# Tuning a minibinder against a dihydroneopterin aldolase/epimerase domain

The target is a bacterial dihydroneopterin aldolase/epimerase domain-containing protein.

Target sequence: MRILIEDLTFETILGILPHERTTPQRIRIDCAINYVYSDEQFINYADVASEIVRIMNDARFELIETALNVLASALKERFPLIDGLDLSIRKPDILPYCTVGVQQNFSF

Starting binder: MSKEEFKELLREMAERALRALEEMEERAEEAGDEEGLEAVRRRLDTLSIALRAFLNEADQAEDEASQESILEQQESIERSLLSQ

All structures and binding effects described here are computed, and none has been measured.

## Ala50Glu + Ala53Glu + Glu57Gly

On the binder's second helix, Ala50 grazes target Val70, Ala53 grazes target Asn69 and Ser73, and Glu57 hydrogen-bonds to that same Asn69. Built from the starting design, our initial reference, this candidate is predicted to bind far more weakly. No reliable pose emerges. Crowding two carboxylates against an uncharged patch may hurt, as may placing a flexible glycine in a helix.

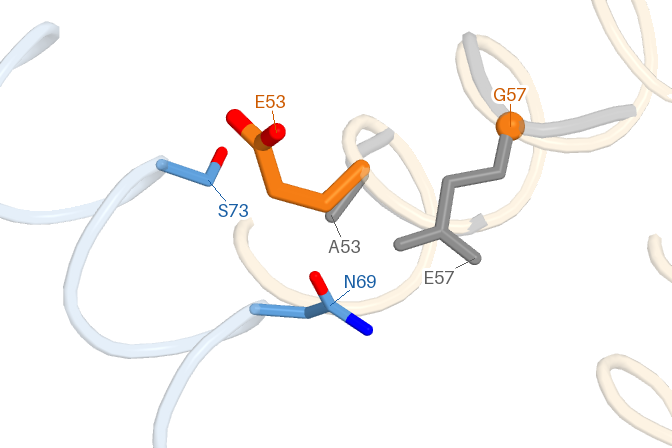
Ala53Glu + Glu57Gly laid onto the reference pose near target Asn69 and Ser73, with old side chains gray, new ones orange and target residues blue. Throughout, dashed lines are the polar contacts of just the one model drawn; the discussion ignores those that don't recur across predictions.

## Ala50Leu + Leu81Phe + Gln84Glu

Ala50 brushes target Val70, and third-helix Leu81 brushes target Ala59. Terminal Gln84 hydrogen-bonds to the backbone of target Asp58 and Ala59 and rests on Arg60. I'd call this candidate a heavy loser for predicted binding. Its placement is uncertain, but glutamate lacks glutamine's hydrogen-bond donor, and the larger hydrophobic residues may not fit.

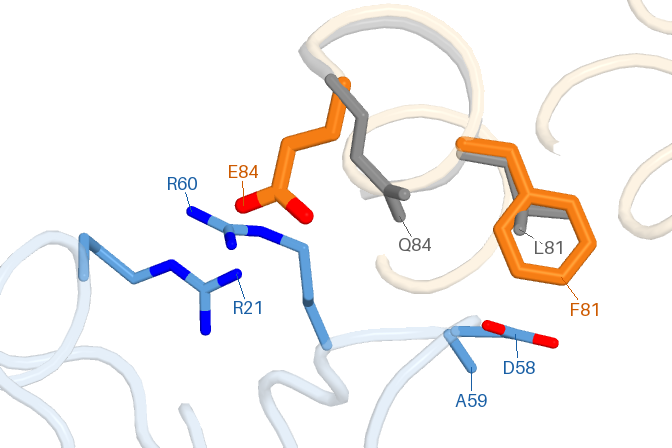
Gln84Glu + Leu81Phe overlaid on the reference pose near target Asp58, Ala59 and Arg60.

## Glu57His + Glu72Asp + Gln73Arg

Glu57 hydrogen-bonds to target Asn69. On the third helix, Glu72 lies against target Leu63, while Gln73 contacts target Glu65 and hydrogen-bonds to Asn69 and the Thr66 backbone. Predicted affinity declines steeply from the reference. No convincing pose forms, perhaps because both partners of target Asn69 change at once.

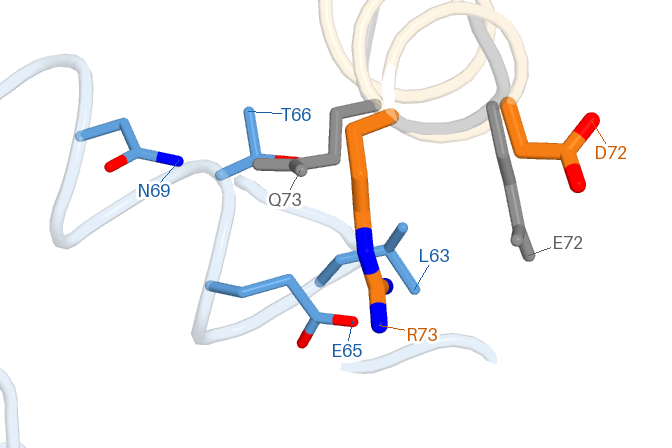
Gln73Arg + Glu72Asp overlaid on the reference pose near target Leu63, Glu65, Thr66 and Asn69.

## Ala53Val

Second-helix Ala53 only skims target Asn69 and Ser73. After this swap, the modelled interface is plausibly much more stable, and the candidate becomes the reference.

Val53 nestles against target Asn69 and Val70, where its two methyl groups probably fill space that alanine leaves empty. Other contacts shift too: binder Arg42 gives up its salt bridge to target Asp58 and leans on Arg54, while binder Gln73 gains a hydrogen bond to target Glu62.

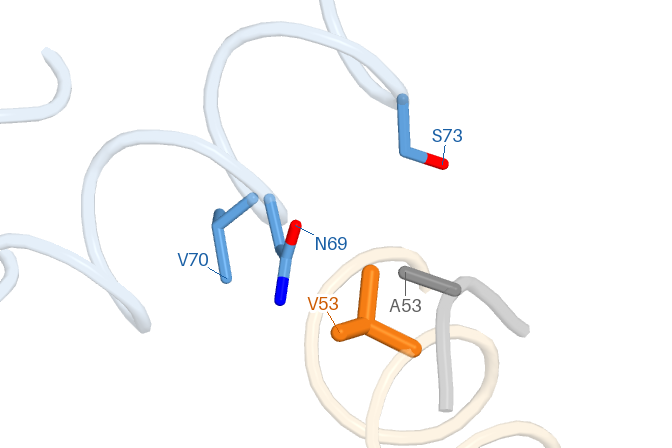
Ala53Val beside target Asn69, Val70 and Ser73.

## Ser80Asp

Near the end of the third helix, Ser80 hydrogen-bonds to the backbone of target Ala59 and sits against Ala59 and Arg60. Versus the reference, this candidate is predicted to be a far weaker binder. Its pose is unresolved. Aspartate's short side chain may hold a negative charge too close to the target's backbone oxygens.

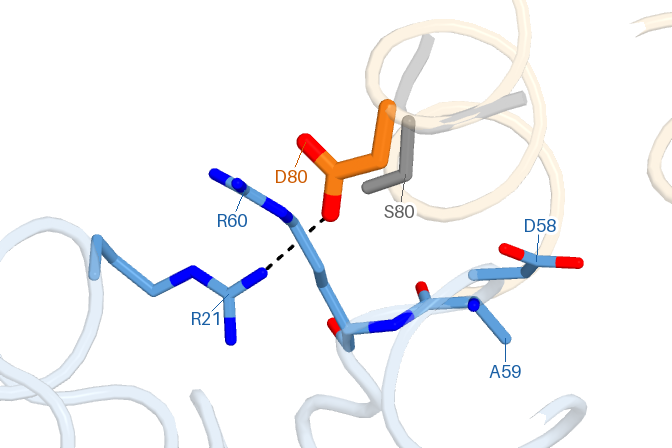
Ser80Asp beside target Arg21, Asp58, Ala59 and Arg60.

## Glu72Arg

Binder Glu72 now lies near the like-charged target Glu62. The candidate is computed to bind about as strongly as the reference, which stays. Arg72 replaces the repulsion with a salt bridge, but an exposed ion pair may gain little because water already solvates both charges well.

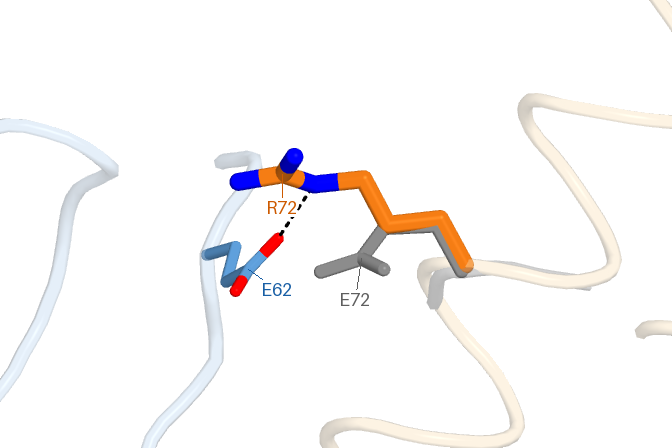
Glu72Arg beside target Glu62.

## Arg52Phe + Phe54Ile + Ser83Ala

On the second helix, Arg52 forms a salt bridge with target Glu77, and Phe54 rests on target Thr66. Ser83, in the tail, brushes target Arg60. I'd rate this set a major loss for predicted binding. No dependable pose appears. Losing the positive charge or the ring's packing could each contribute.

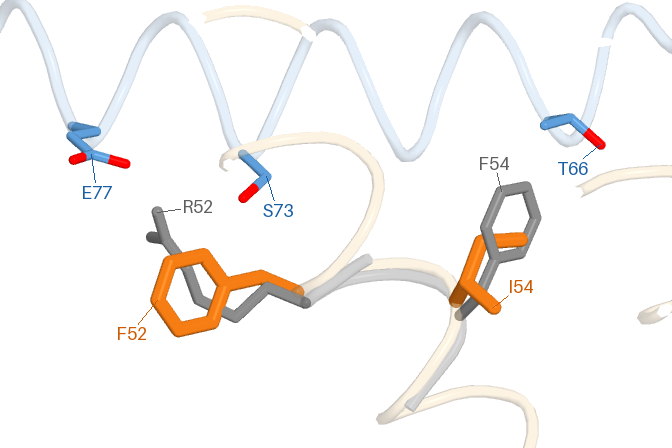
Arg52Phe + Phe54Ile overlaid on the reference pose near target Thr66, Ser73 and Glu77.

## Ile49Trp + Arg52Asn + Arg79His

Second-helix Ile49 fits against target Ser73 and Ala74, Arg52 pairs with target Glu77, and third-helix Arg79 hardly reaches target Glu62. Computed affinity falls far below the reference. The model cannot place the binder with confidence. Tryptophan may be too bulky against the target helix, and asparagine cannot supply the salt bridge.

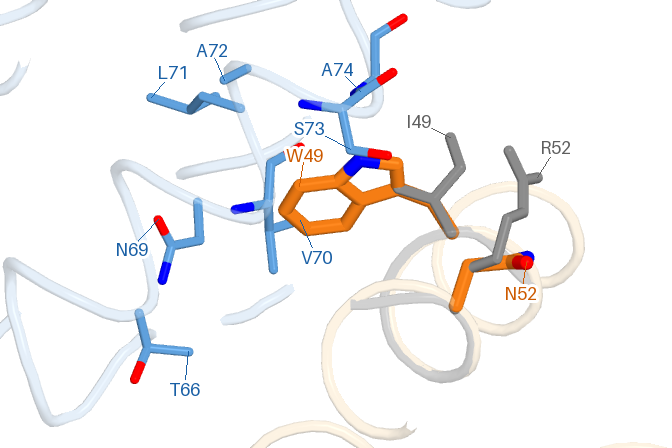
Ile49Trp + Arg52Asn overlaid on the reference pose near target Val70, Ser73 and Ala74.

## Arg43Asn

Second-helix Arg43 makes a salt bridge with target Asp58. The modelled interface after this swap is plausibly less stable, so the reference stands. Short, neutral Asn43 scarcely reaches that aspartate. Binder Glu72 gains contact with target Glu62, but this apparently does not repay the lost ion pair.

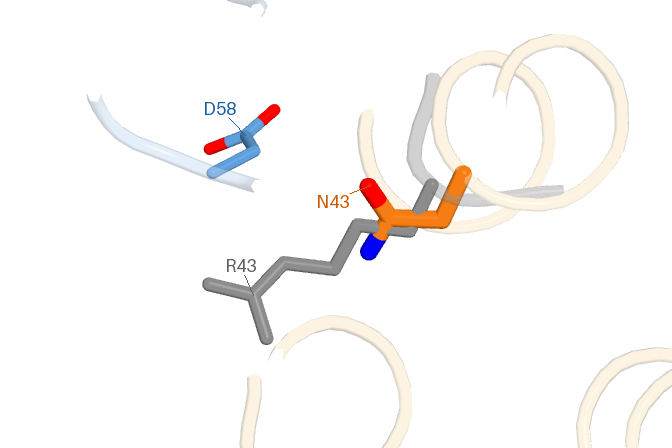
Arg43Asn beside target Asp58.

## Val53Ala + Phe54Tyr + Ser80Gly + Leu81Lys

Val53 contacts target Asn69 and Val70, and Phe54 target Thr66. Ser80 meets target Ala59 and Arg60, and Leu81 lies on target Asp58. Against the reference, the prediction is probably much weaker binding. No pose is trustworthy. Undoing the valine swap is a likely contributor, though the other changes may add to the damage.

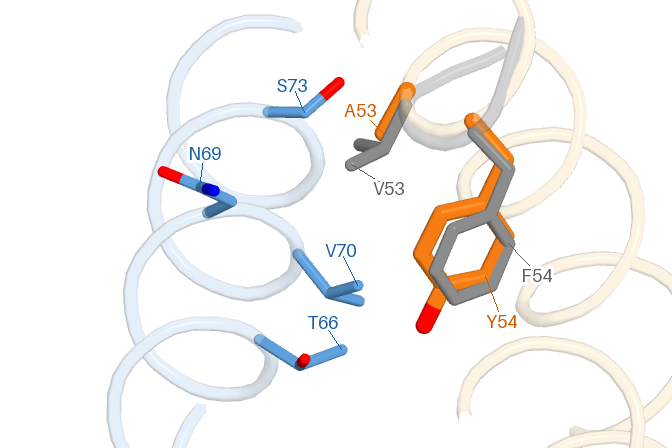
Val53Ala + Phe54Tyr overlaid on the reference pose near target Thr66, Asn69 and Val70.

## Arg42Glu + Glu72Asp + Gln73Ala + Ile77Tyr

Arg42 and Glu72 sit near like charges, target Arg54 and Glu62 respectively. Gln73 hydrogen-bonds to target Glu62 and touches Leu63, while third-helix Ile77 contacts target Ala59 and Phe61. This candidate is expected to be much the weaker binder. Without a credible pose the cause is unclear, but alanine forfeits a hydrogen bond and tyrosine may crowd the target loop.

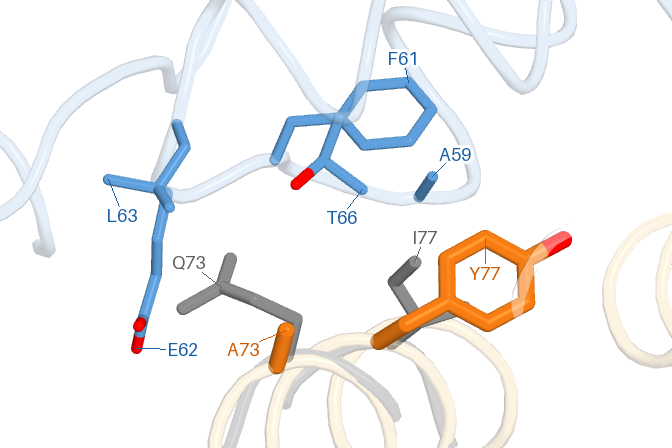
Gln73Ala + Ile77Tyr overlaid on the reference pose near target Phe61, Glu62 and Leu63.

## Thr46Tyr + Ala50Tyr + Val53Thr + Glu57Arg

Along the second helix, Thr46 skims target Arg54 and Ile55, and Ala50 skims target Val70. Val53 and Glu57 both engage target Asn69. I'd count this candidate as a large setback for predicted binding. It finds no settled pose. Light contact need not mean spare room, and two tyrosines may push the helix away.

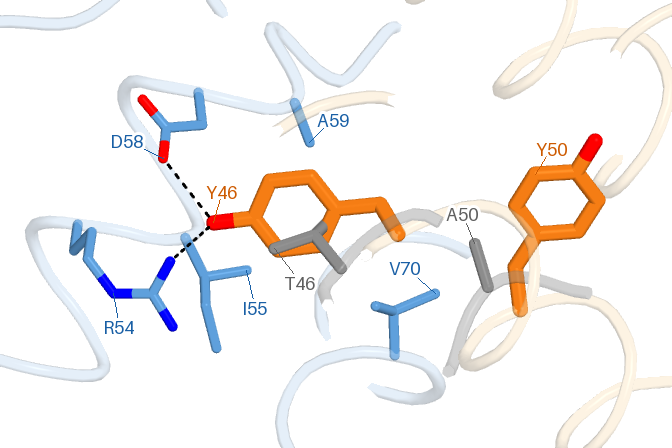
Thr46Tyr + Ala50Tyr beside target Arg54, Ile55 and Val70.

## Arg42Glu + Arg52Lys + Glu72Arg + Ser80Ala

Arg42 leans on target Arg54, Arg52 pairs with target Glu77, Glu72 faces target Glu62, and Ser80 hydrogen-bonds to the target's Ala59 backbone. Predicted affinity improves, and this candidate becomes the reference.

Glu42 stays against target Arg54, adding a hydrogen bond through the backbone, though it lies near the like-charged Asp58. Binder Asp45 and Thr46 also engage that arginine. Lys52 keeps its salt bridge, Arg72 gains one, and Ala80 packs without serine's hydrogen bond. Better charge matching around target Arg54 may help, but no swap can claim the gain alone.

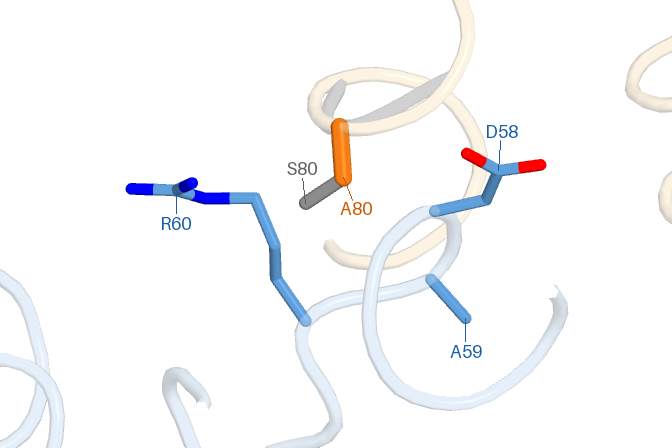
Ser80Ala beside target Asp58, Ala59 and Arg60.

## Arg72Trp

Binder Arg72 forms a salt bridge with target Glu62. With this swap, the computed interface is plausibly less stable, and the reference holds. Trp72 makes only slight contact with that glutamate, while binder Ser76 regains a hydrogen bond to it. Since glutamate and arginine fared alike here, the cost may come from an exposed, bulky ring more than from the lost salt bridge.

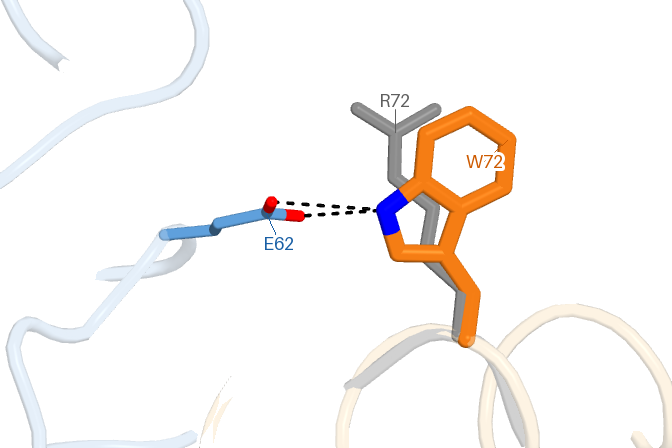
Arg72Trp beside target Glu62.

## Asp45Tyr + Ser69Ile + Ala80Glu

Second-helix Asp45 pairs with target Arg54 but lies near Glu51. On the third helix, Ser69 brushes target Leu63, and Ala80 rests on target Ala59 and Arg60. This candidate is predicted to be the stronger binder and takes over as the reference.

Tyr45 lies across target Ala74, Glu77 and Arg78 and hydrogen-bonds to the Ala74 backbone. Binder Glu42 now forms salt bridges with target Arg54 and Arg78, and Glu80 with target Arg21 and Arg60. Glutamate's extra length may reach charges that aspartate could not use at position 80. Ile69 remains peripheral, and the individual contributions are not separated.

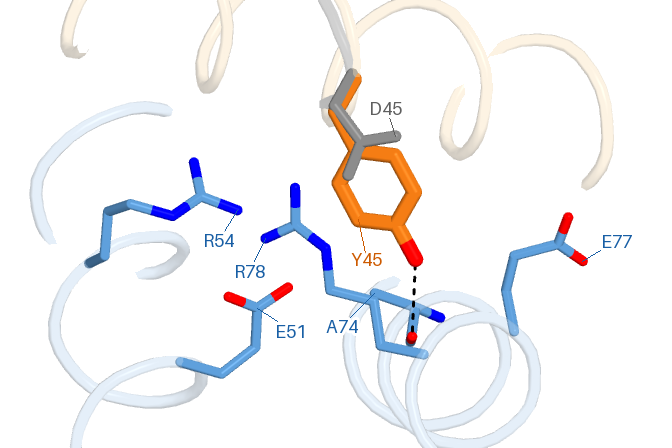
Asp45Tyr among target Glu51, Arg54, Ala74, Glu77 and Arg78.

## Glu42Arg + Tyr45Asp + Ala50Met + Ser76Ala

Glu42 bridges target Arg54 and Arg78, and Tyr45 covers target Ala74, Glu77 and Arg78. Ala50 grazes target Val70, and third-helix Ser76 touches target Glu62. Built from the reference, this candidate is modelled as far weaker. Arg42 again faces the like-charged target Arg54, and neither Asp45 nor Met50 holds a steady contact. Ala76 keeps its packing, so the trouble probably lies on the second helix.

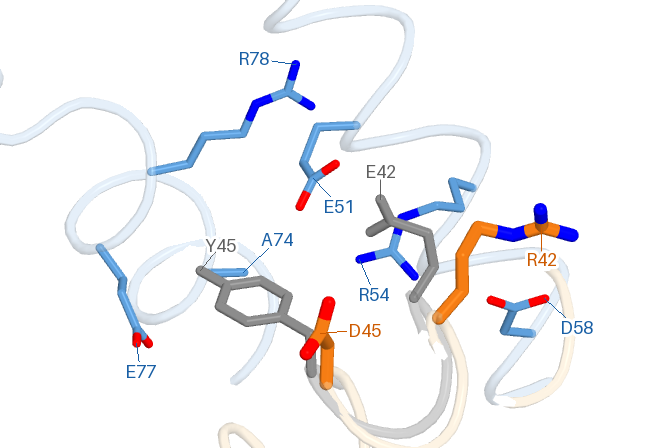
Glu42Arg + Tyr45Asp near target Arg54, Ala74, Glu77 and Arg78.

## Glu42Arg + Tyr45Asp + Glu80Ala

Glu42 and Tyr45 engage the patch around target Arg78, while Glu80 pairs with target Arg21 and Arg60. I'd call this candidate a loser for predicted binding. Arg42 sits by a like charge, Asp45 has no lasting contact, and Ala80 keeps its packing without the salt bridges. The three original side chains therefore seem valuable as a group.

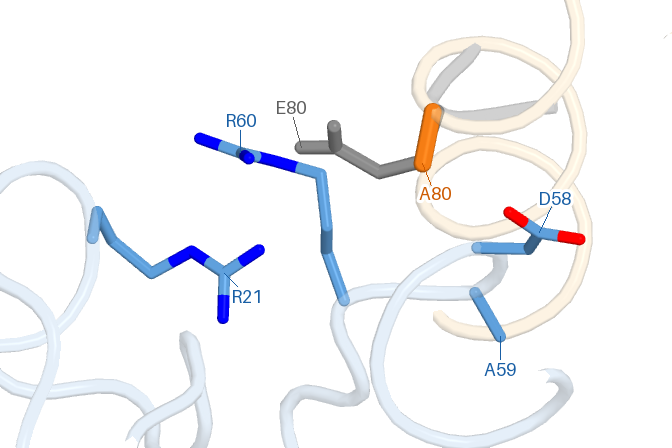
Glu80Ala beside target Arg21, Ala59 and Arg60.

## The resulting design

The best design carries Arg42Glu + Asp45Tyr + Arg52Lys + Ala53Val + Ser69Ile + Glu72Arg + Ser80Glu. It has a confidently modelled interface and is predicted to bind far better than the start.

Final binder: MSKEEFKELLREMAERALRALEEMEERAEEAGDEEGLEAVRERLYTLSIALKVFLNEADQAEDEASQEIILRQQESIERELLSQ

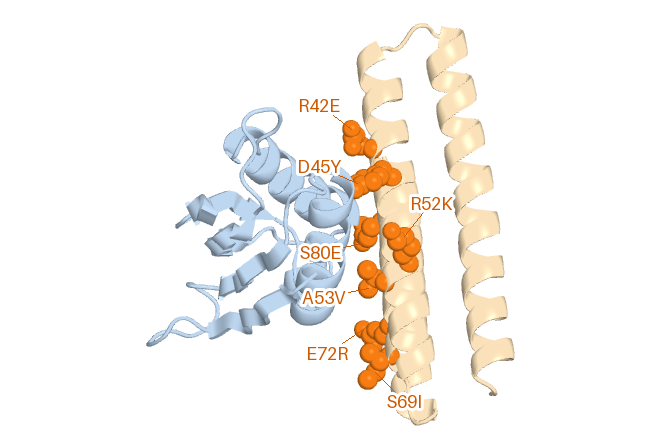
The whole final complex, with the target pale blue, the binder pale orange and side chains that differ from the start as orange spheres.

## What the target wants

The predictions favor compact hydrophobic packing surrounded by matched charges. Binder Val53, against target Asn69 and Val70, is the clearest single gain. The best design also keeps Ile49, Phe54 and Ile77 for packing, and Glu57 and Gln73 for hydrogen bonds, although these change only in groups.

Around that core, the predictions favor a positive residue at binder position 43 for target Asp58. With less certainty, they favor another at 52 for target Glu77, glutamates at 42 and 80 for the target's arginines, and tyrosine at 45 over target Ala74.

They argue against aspartate at binder position 80 and tryptophan at 72, where either glutamate or arginine serves. Position 50 is probably best kept small, since every candidate that enlarges it fares far worse, though always alongside other swaps.